Side-chain changes in a nanobody against a bacterial chemotaxis protein

The starting design is a 115-residue nanobody, modelled against a helical surface of a bacterial chemotaxis protein.

Target: MVTVDTAWTQQALDSLRVVRRKLYAIPESELGAMSLDDQVKYGDSLHQTGLAILKLEAAKLKGVNDQFKEKEEGLKDAAVRLESDASALADAVKIIRVISDGIKLVTNIVTLLR

Starting nanobody: EVQLVESGGGLVQAGESLRLSCAASGSLAGANVVGWYRQPPGKQREGVAAILPGNVKLYAESVKGRFAISKANAKNTVYLQMNSLRPEDTAVYYCKVDLMFDEYWGQGTQVTVSS

Folding the sequences together gives this model.
Amino acid sequence: MVTVDTAWTQQALDSLRVVRRKLYAIPESELGAMSLDDQVKYGDSLHQTGLAILKLEAAKLKGVNDQFKEKEEGLKDAAVRLESDASALADAVKIIRVISDGIKLVTNIVTLLR
Amino acid sequence: EVQLVESGGGLVQAGESLRLSCAASGSLAGANVVGWYRQPPGKQREGVAAILPGNVKLYAESVKGRFAISKANAKNTVYLQMNSLRPEDTAVYYCKVDLMFDEYWGQGTQVTVSS
Repeated sequence: MVTVDTAWTQQALDSLRVVRRKLYAIPESELGAMSLDDQVKYGDSLHQTGLAILKLEAAKLKGVNDQFKEKEEGLKDAAVRLESDASALADAVKIIRVISDGIKLVTNIVTLLR
Repeated sequence: EVQLVESGGGLVQAGESLRLSCAASGSLAGANVVGWYRQPPGKQREGVAAILPGNVKLYAESVKGRFAISKANAKNTVYLQMNSLRPEDTAVYYCKVDLMFDEYWGQGTQVTVSS
């Protein structure tokens, strides 16, 4: 069956794209003024968010395995919460730290994709 | 689980160089971030240098031009070359490795720079 029920995957994608936009919206001048630790968190978070988006886009085309399917609602919940938490903040350092913490749960589930 | 062991610390005079090594018990090929941190006496631990995905290297402003981070995946080792050392560089230096799910820290190696 080619039709794959990936509605929760699509919701996760939509939320992660918002998260990526929040990271890209941080001015380079503000980034440069941050501690090394926060600049590292920014770079890692951007990488992890981009990787998750890429893998989920591929999963929409190819379908998902049973292990991922079991976790799909949890992935959506994690991504939606991450978007909500990041969107509630205006301070760039706080945004980076919230995303850095929350993206780990997302990547844990995304690693189930081949 | 990955264990990290730092070495290469010691007592040196201002202006001298040291090279720190961080040997990992497992593969570093999957690491997202590797880095060096330091804790000066009586102060909070601070970042010194890091390698991000894409081999992007970052340095704290205080060490730019003097320190160089590198990684040898074949040896599962991260290095920190420290040149032109100053008394302010005195600290316990820690290696950190971020894998996808976990971060790992070494036990630290003391670097003392006398004037």

Residues are numbered sequentially along each chain, not by an antibody scheme. All structures and effects on binding here come from computation, not experiment.

In CDR1, Val33 rests on target Val40 and Asp44. In CDR2, Leu52 lies against target Val40 and Gly43, Pro53 against His47, and Leu58 against Leu36, Gln39 and Val40. Framework Tyr37 hydrogen-bonds to target Asp37. In CDR3, Asp98 sits near target Asp44, and Phe101 covers Thr107, Asn108 and Thr111. Each variant is made from the working design, the best so far, and compared with it.

1. Problem: If the binder carries alanine in place of Pro53, does its predicted binding get stronger? Solution: No, it weakens. Pro53 rests on target His47, and with alanine the complex cannot be modelled reliably. Proline's rigid ring may help shape CDR2 in this setting, but no contacts are available to confirm that.

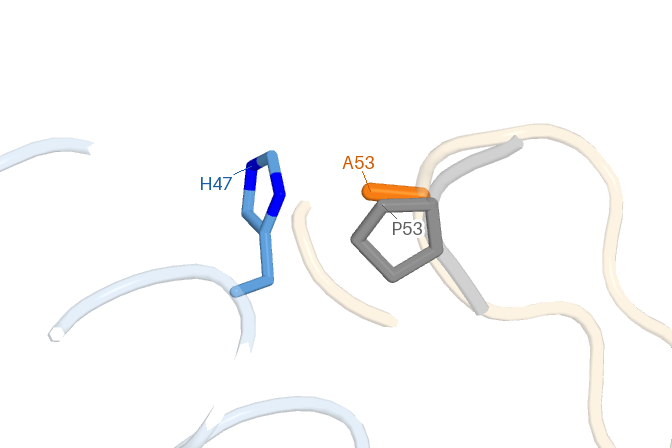
Alanine in place of Pro53 beside target His47, with the old side chain gray, the new one orange and the target's residues blue. Each close-up shows one of several predicted models, with close polar atoms joined by dashes; the discussion ignores those that don't recur across predictions.

2. Problem: True or false: a variant with leucine in place of Met100 and valine in place of Phe101 is predicted to outperform the working design. Solution: False, it underperforms. Met100 grazes target Thr111, while Phe101 spreads over Thr107, Asn108 and Thr111. The variant has no dependable placement, so neither change can be singled out.

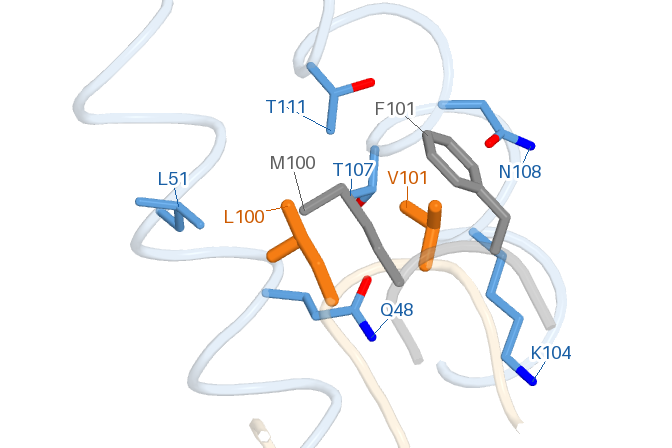
Leucine in place of Met100 and valine in place of Phe101, with target Gln48, Lys104, Thr107, Asn108 and Thr111.

3. Problem: Consider lysine in place of Asp98. Does it raise, lower or preserve predicted binding? Solution: It raises it. Asp98 puts a negative charge close to target Asp44, whereas the long, positive lysine forms a salt bridge with it. Turning repulsion into attraction is the likely reason for the gain. Lys98 enters the working design.

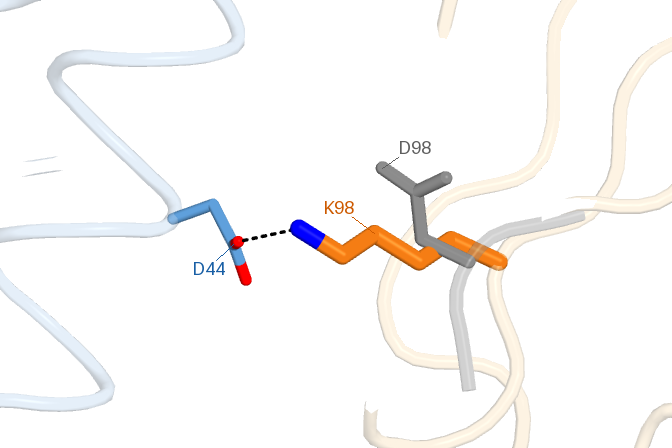
Lysine in place of Asp98, with target Asp44.

4. Problem: Is the modelled interaction reinforced by threonine in place of Ala50 and phenylalanine in place of Leu52? Solution: No, it is badly undermined. Ala50 just brushes target Leu36 and Val40, and Leu52 sits on Val40. Both replacements are bulkier and might crowd this patch, though the variant's position is too uncertain to show it.

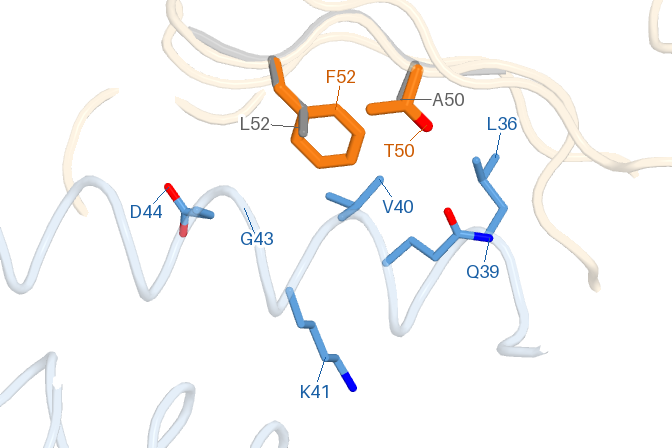
Threonine in place of Ala50 and phenylalanine in place of Leu52, overlaid on the earlier pose near target Leu36, Val40 and Gly43.

5. Problem: Is predicted binding diminished with serine in place of both Ala50 and Lys96? Solution: Yes, greatly, and no reliable complex emerges. Lys96 has no lasting target contact. Serine at 50, like threonine, brings a hydroxyl toward the nonpolar target Leu36 and Val40. That may be unfavorable, but neither is tested alone.

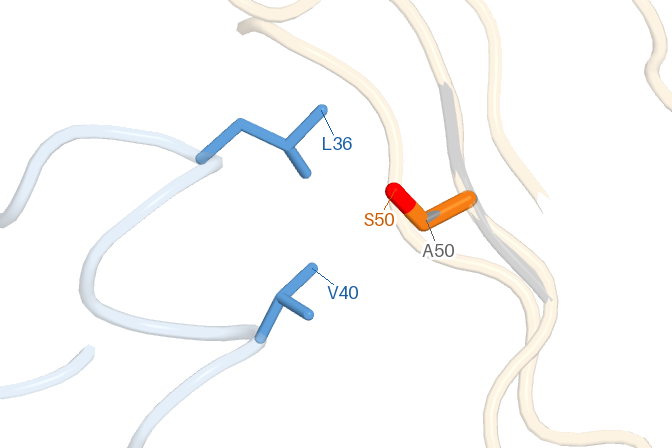
Serine in place of Ala50, overlaid on the earlier pose with target Leu36 and Val40.

6. Problem: With tyrosine in place of Val33 and alanine in place of Pro53, does predicted binding get stronger? Solution: Yes, it does. Tyr33 keeps valine's partners, target Val40 and Asp44, and Ala53 still meets His47. The contacts do not explain the gain. Ala53 loses ground by itself in variant 1, so its effect may depend on Tyr33 or Lys98. Both changes are kept.

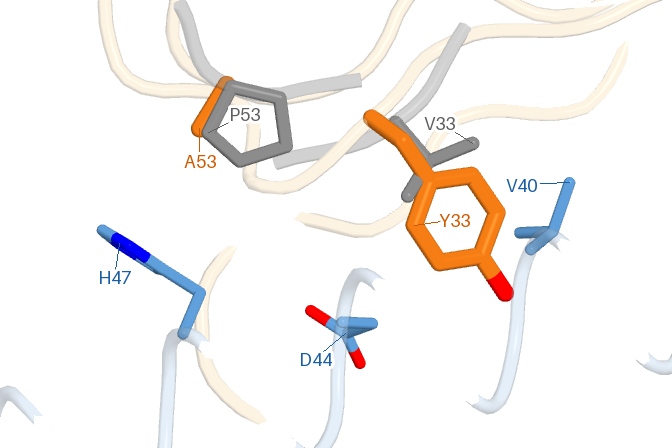
Tyrosine in place of Val33 and alanine in place of Pro53, with target Val40, Asp44 and His47.

7. Problem: True or false: lysine in place of Tyr33, asparagine in place of Leu52 and leucine in place of Phe101 together improve predicted binding. Solution: False, the variant falls far behind and has no trustworthy pose. Tyr33 and Leu52 both cover target Val40, which charged or polar replacements would plausibly suit less well. Phe101's ring also leaves target Thr107, Asn108 and Thr111, and these effects cannot be separated.

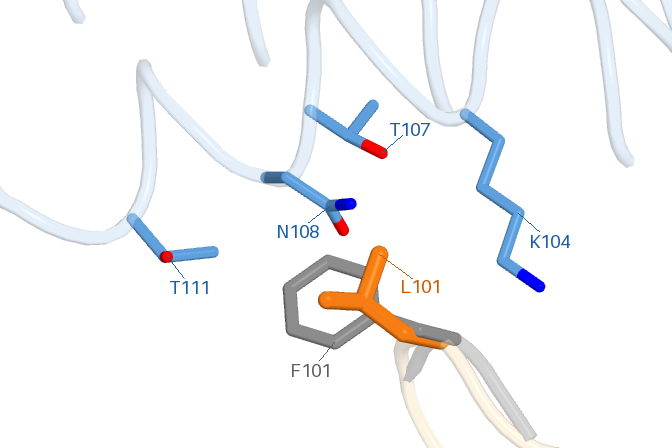
Leucine in place of Phe101, overlaid on the earlier pose with target Lys104, Thr107, Asn108 and Thr111.

8. Problem: Consider valine in place of Phe101. Does predicted binding rise, fall or hold? Solution: It rises. Valine keeps target Thr107 and Asn108, gives up Thr111 and reaches Lys104. A compact nonpolar side chain may settle against this helix more easily than a ring. Val101 is carried forward, although it belongs to a losing pair on the starting design in variant 2.

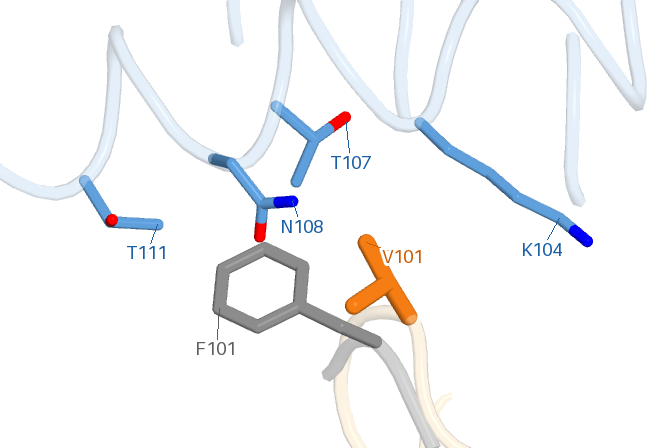
Valine in place of Phe101, with target Lys104, Thr107, Asn108 and Thr111.

9. Problem: Is the modelled interaction reinforced by valine in place of Tyr33 and leucine in place of Met100? Solution: Yes, it is. The restored Val33 touches the same target Val40 and Asp44. Met100 lies against target Thr111, while Leu100 makes a backbone hydrogen bond to Gln48, and Val101 lets go of Asn108. Leucine may help by positioning the loop for that bond, though the credit is shared. Both changes join the working design.

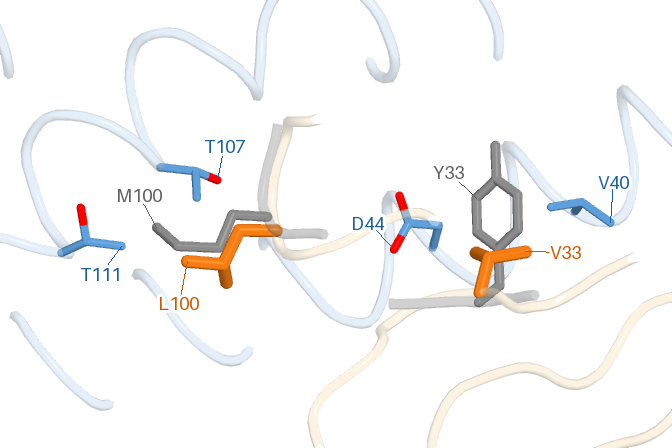
Valine in place of Tyr33 and leucine in place of Met100, with target Val40, Asp44, Thr107 and Thr111.

10. Problem: Is predicted binding diminished with tyrosine in place of Val33 and isoleucine in place of Leu100? Solution: Yes, sharply. Tyr33 keeps target Val40 and Asp44, but Ile100 leans on Leu51 and lacks the backbone bond to Gln48. Tyr37 loses its hydrogen bond to target Asp37, Leu52 leaves Gly43, and Val101 trades Lys104 for Asn108. The whole binder seems to shift. Tyr33 appears in earlier working designs, so isoleucine's branching near the backbone is a suspect, though unproven.

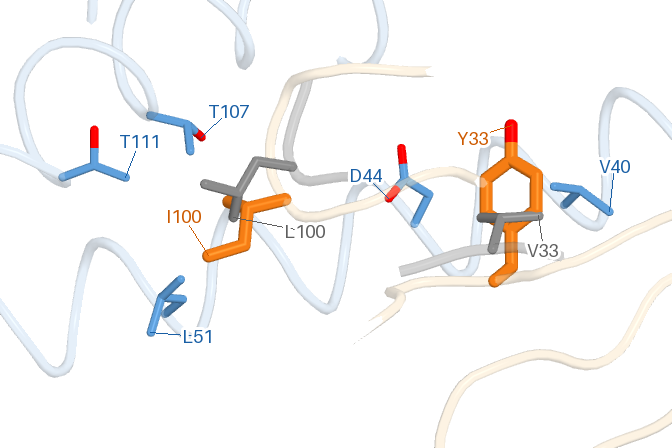
Tyrosine in place of Val33 and isoleucine in place of Leu100, with target Val40, Asp44, Leu51, Thr107 and Thr111.

11. Problem: If the binder carries aspartate in place of Asn32, does predicted binding get stronger? Solution: No, it weakens. Asn32 in CDR1 hydrogen-bonds to target Asp44, whereas aspartate sets a like charge beside it. Asp32 bonds to target Gln48 and Val101 regains Asn108, but Leu100 loses its own bond to Gln48. Replacing a hydrogen-bond donor with a repelling charge probably accounts for the drop.

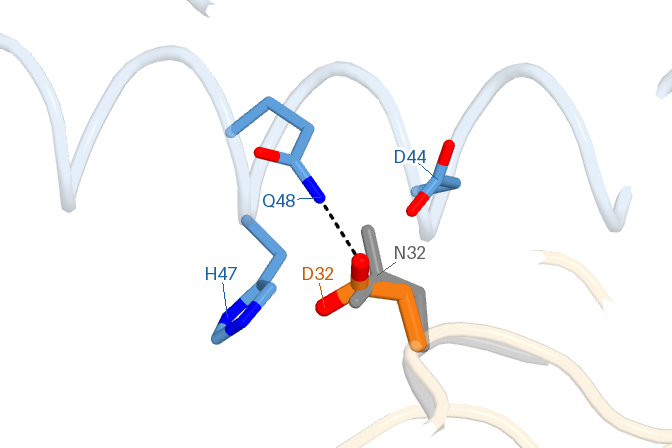
Aspartate in place of Asn32, with target Asp44, His47 and Gln48.

12. Problem: True or false: isoleucine in place of Leu58, tyrosine in place of Lys98 and arginine in place of Leu100 are together predicted to beat the working design. Solution: False, the variant does far worse, and its placement is unresolved. Tyrosine cannot make Lys98's salt bridge to target Asp44. Leu58's fit against target Leu36, Gln39 and Val40 and Leu100's bond to Gln48 may also suffer.

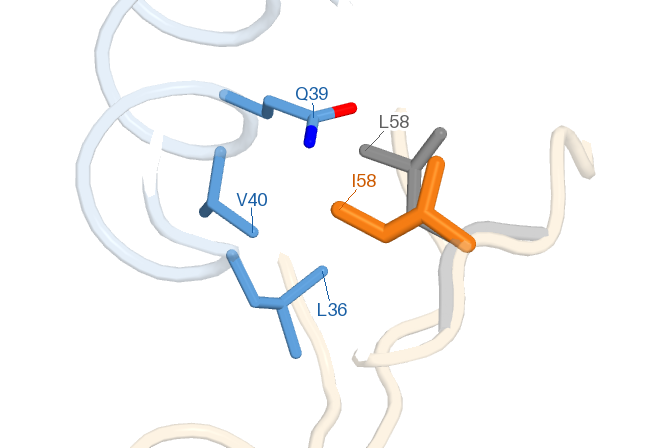
Isoleucine in place of Leu58, overlaid on the earlier pose with target Leu36, Gln39 and Val40.

13. Problem: Consider isoleucine in place of Leu28, asparagine in place of Gly30 and tyrosine in place of Lys96. Do they raise, lower or preserve predicted binding? Solution: They raise it. None of these positions holds a stable target contact before or after, but Tyr37 now also nestles against target Asp37. An indirect effect on the shape of CDR1 or CDR3 is possible. All three are kept.

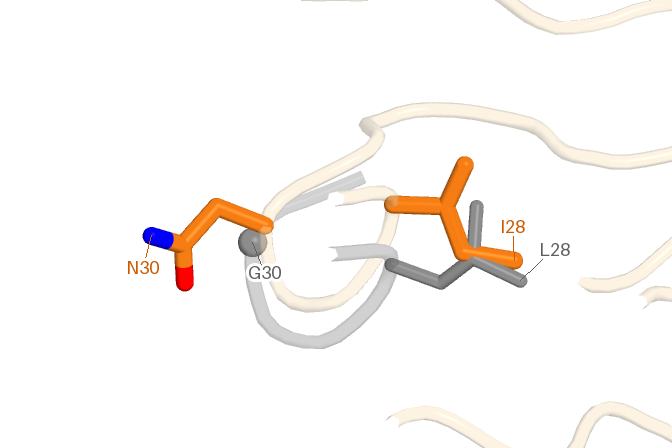
Isoleucine in place of Leu28 and asparagine in place of Gly30, with no target residue near enough to draw.

14. Problem: Is the modelled interaction reinforced by glutamine in place of Ala53 and glutamate in place of Val101? Solution: No, it is severely undermined. Gln53 stays against target His47 and adds a hydrogen bond. Glu101 touches target Lys104 without a salt bridge and swaps Thr107 for Asn108, while Leu100 loses Gln48 and Thr111. The disturbance to CDR3 apparently outweighs the new bond.

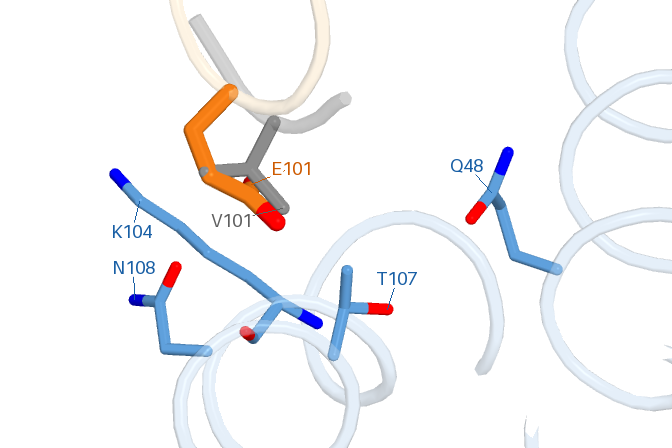
Glutamate in place of Val101, with target Gln48, Lys104, Thr107 and Asn108.

15. Problem: Is predicted binding diminished with isoleucine in place of Leu52 and methionine in place of Tyr59? Solution: Yes, it is. Ile52 meets target Val40 and Gly43 as leucine does, and Met59, like tyrosine, only skims Leu36. With the partners unchanged, the contacts leave the loss unexplained.

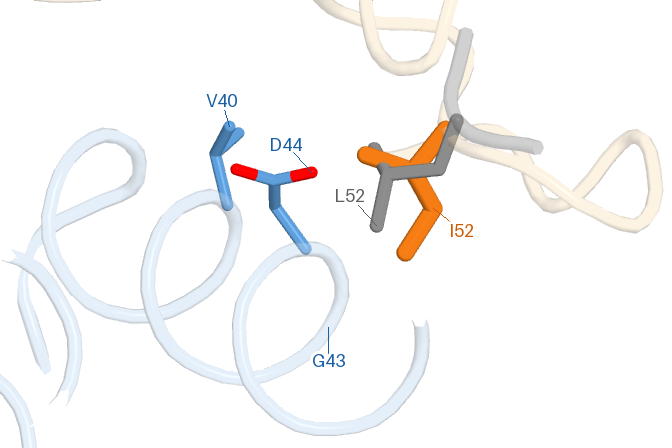
Isoleucine in place of Leu52, with target Val40, Gly43 and Asp44.

16. Problem: With isoleucine in place of Asn32 and histidine in place of Val101, does predicted binding get stronger? Solution: No, it becomes much weaker, and the complex cannot be placed with confidence. Isoleucine's side chain cannot replace Asn32's hydrogen bond to target Asp44, and histidine brings a polar ring where valine meets Lys104 and Thr107. Either could contribute.

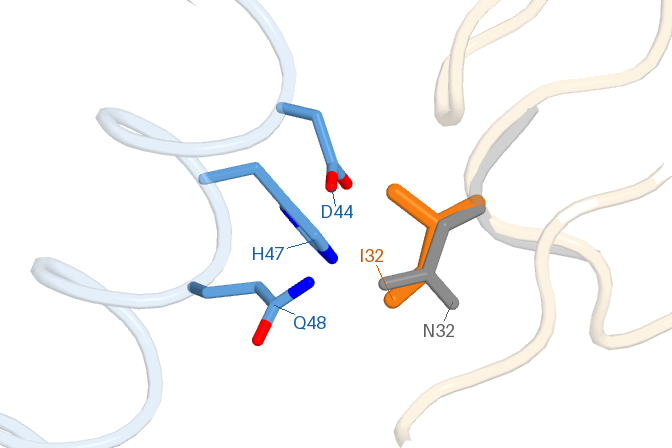
Isoleucine in place of Asn32, overlaid on the earlier pose with target Asp44, His47 and Gln48.

17. Problem: True or false: a variant with aspartate in place of Asn32 and isoleucine in place of Leu52 is predicted to outperform the working design. Solution: False, it underperforms by a wide margin. As in variant 11, Asp32 faces the like charge of target Asp44 and bonds to Gln48, Leu100 loses that partner, and Val101 picks up Asn108. Ile52 keeps target Val40 and Gly43, but Leu58 slips off Leu36. Charge repulsion may be compounded by a poorer CDR2 fit.

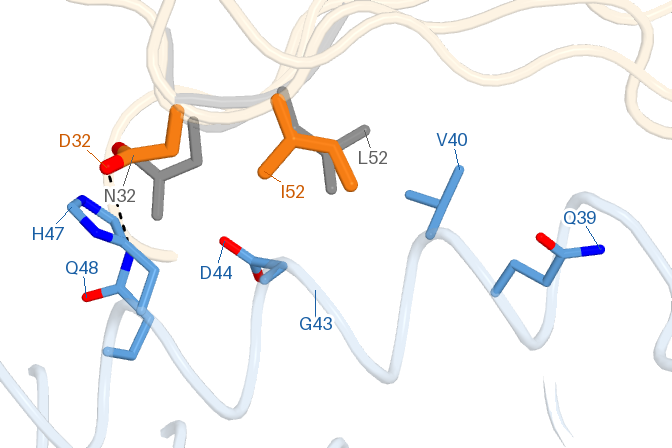
Aspartate in place of Asn32 and isoleucine in place of Leu52, with target Val40, Gly43, Asp44, His47 and Gln48.

18. Problem: Consider histidine in place of Val33 and tyrosine in place of Lys98. Does predicted binding rise, fall or hold? Solution: It falls steeply. His33 keeps target Val40 and Asp44 and hydrogen-bonds to the latter. Tyr98 lies against Asp44 and bonds to Gln48, Asn32 gains contact with Gln48, and Val101 with Asn108. However, the salt bridge disappears, along with Asn32's bond to Asp44 and Tyr37's hold on target Asp37. The new neutral contacts seem a poor exchange.

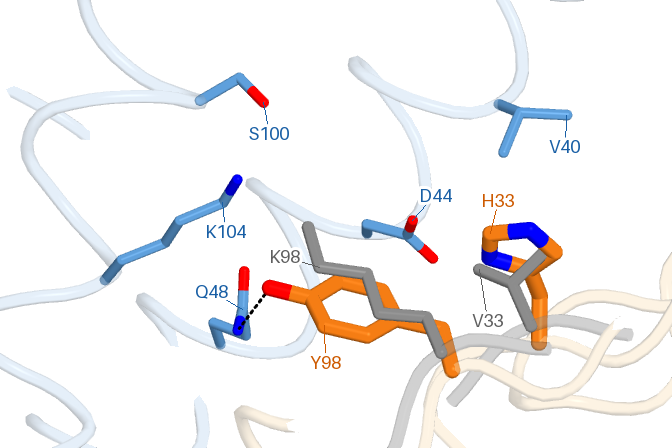
Histidine in place of Val33 and tyrosine in place of Lys98, with target Val40, Asp44 and Gln48.

The best design overall is variant 13, which has a confidently modelled interface and is predicted to bind far better than the start. It differs by carrying Ile28, Asn30, Ala53, Tyr96, Lys98, Leu100 and Val101.

Final nanobody: EVQLVESGGGLVQAGESLRLSCAASGSIANANVVGWYRQPPGKQREGVAAILAGNVKLYAESVKGRFAISKANAKNTVYLQMNSLRPEDTAVYYCYVKLLVDEYWGQGTQVTVSS

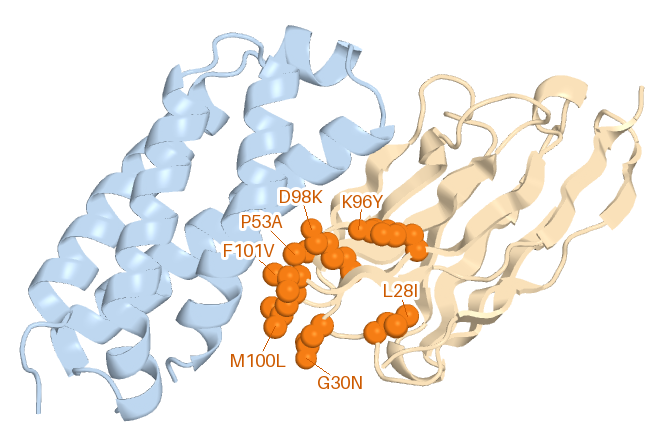
The whole final complex, with the target pale blue, the binder pale orange and side chains that differ from the start as orange spheres.

Against this target, the predictions favor meeting Asp44 with a positive side chain at binder position 98 and a neutral hydrogen-bond donor at 32. Aspartate at either position fares worse, as do both variants that replace Lys98 with tyrosine.

Around target Leu36, Val40 and Gly43, they favor nonpolar cover from Val33, Leu52 and Leu58, with a small Ala50 alongside. Ala53 suffices against target His47 in the later designs, and Tyr37 holds target Asp37. In CDR3, they favor Leu100, which bonds through its backbone to target Gln48 and rests on Thr107 and Thr111, and a compact Val101 against Lys104 and Thr107.

The predictions discourage replacing Leu52, adding a hydroxyl at 50, or putting a polar or charged side chain at 101, although that evidence comes from combined changes. They also warn against gaining a hydrogen bond at the cost of established contacts with target Asp37, Asp44 or Gln48.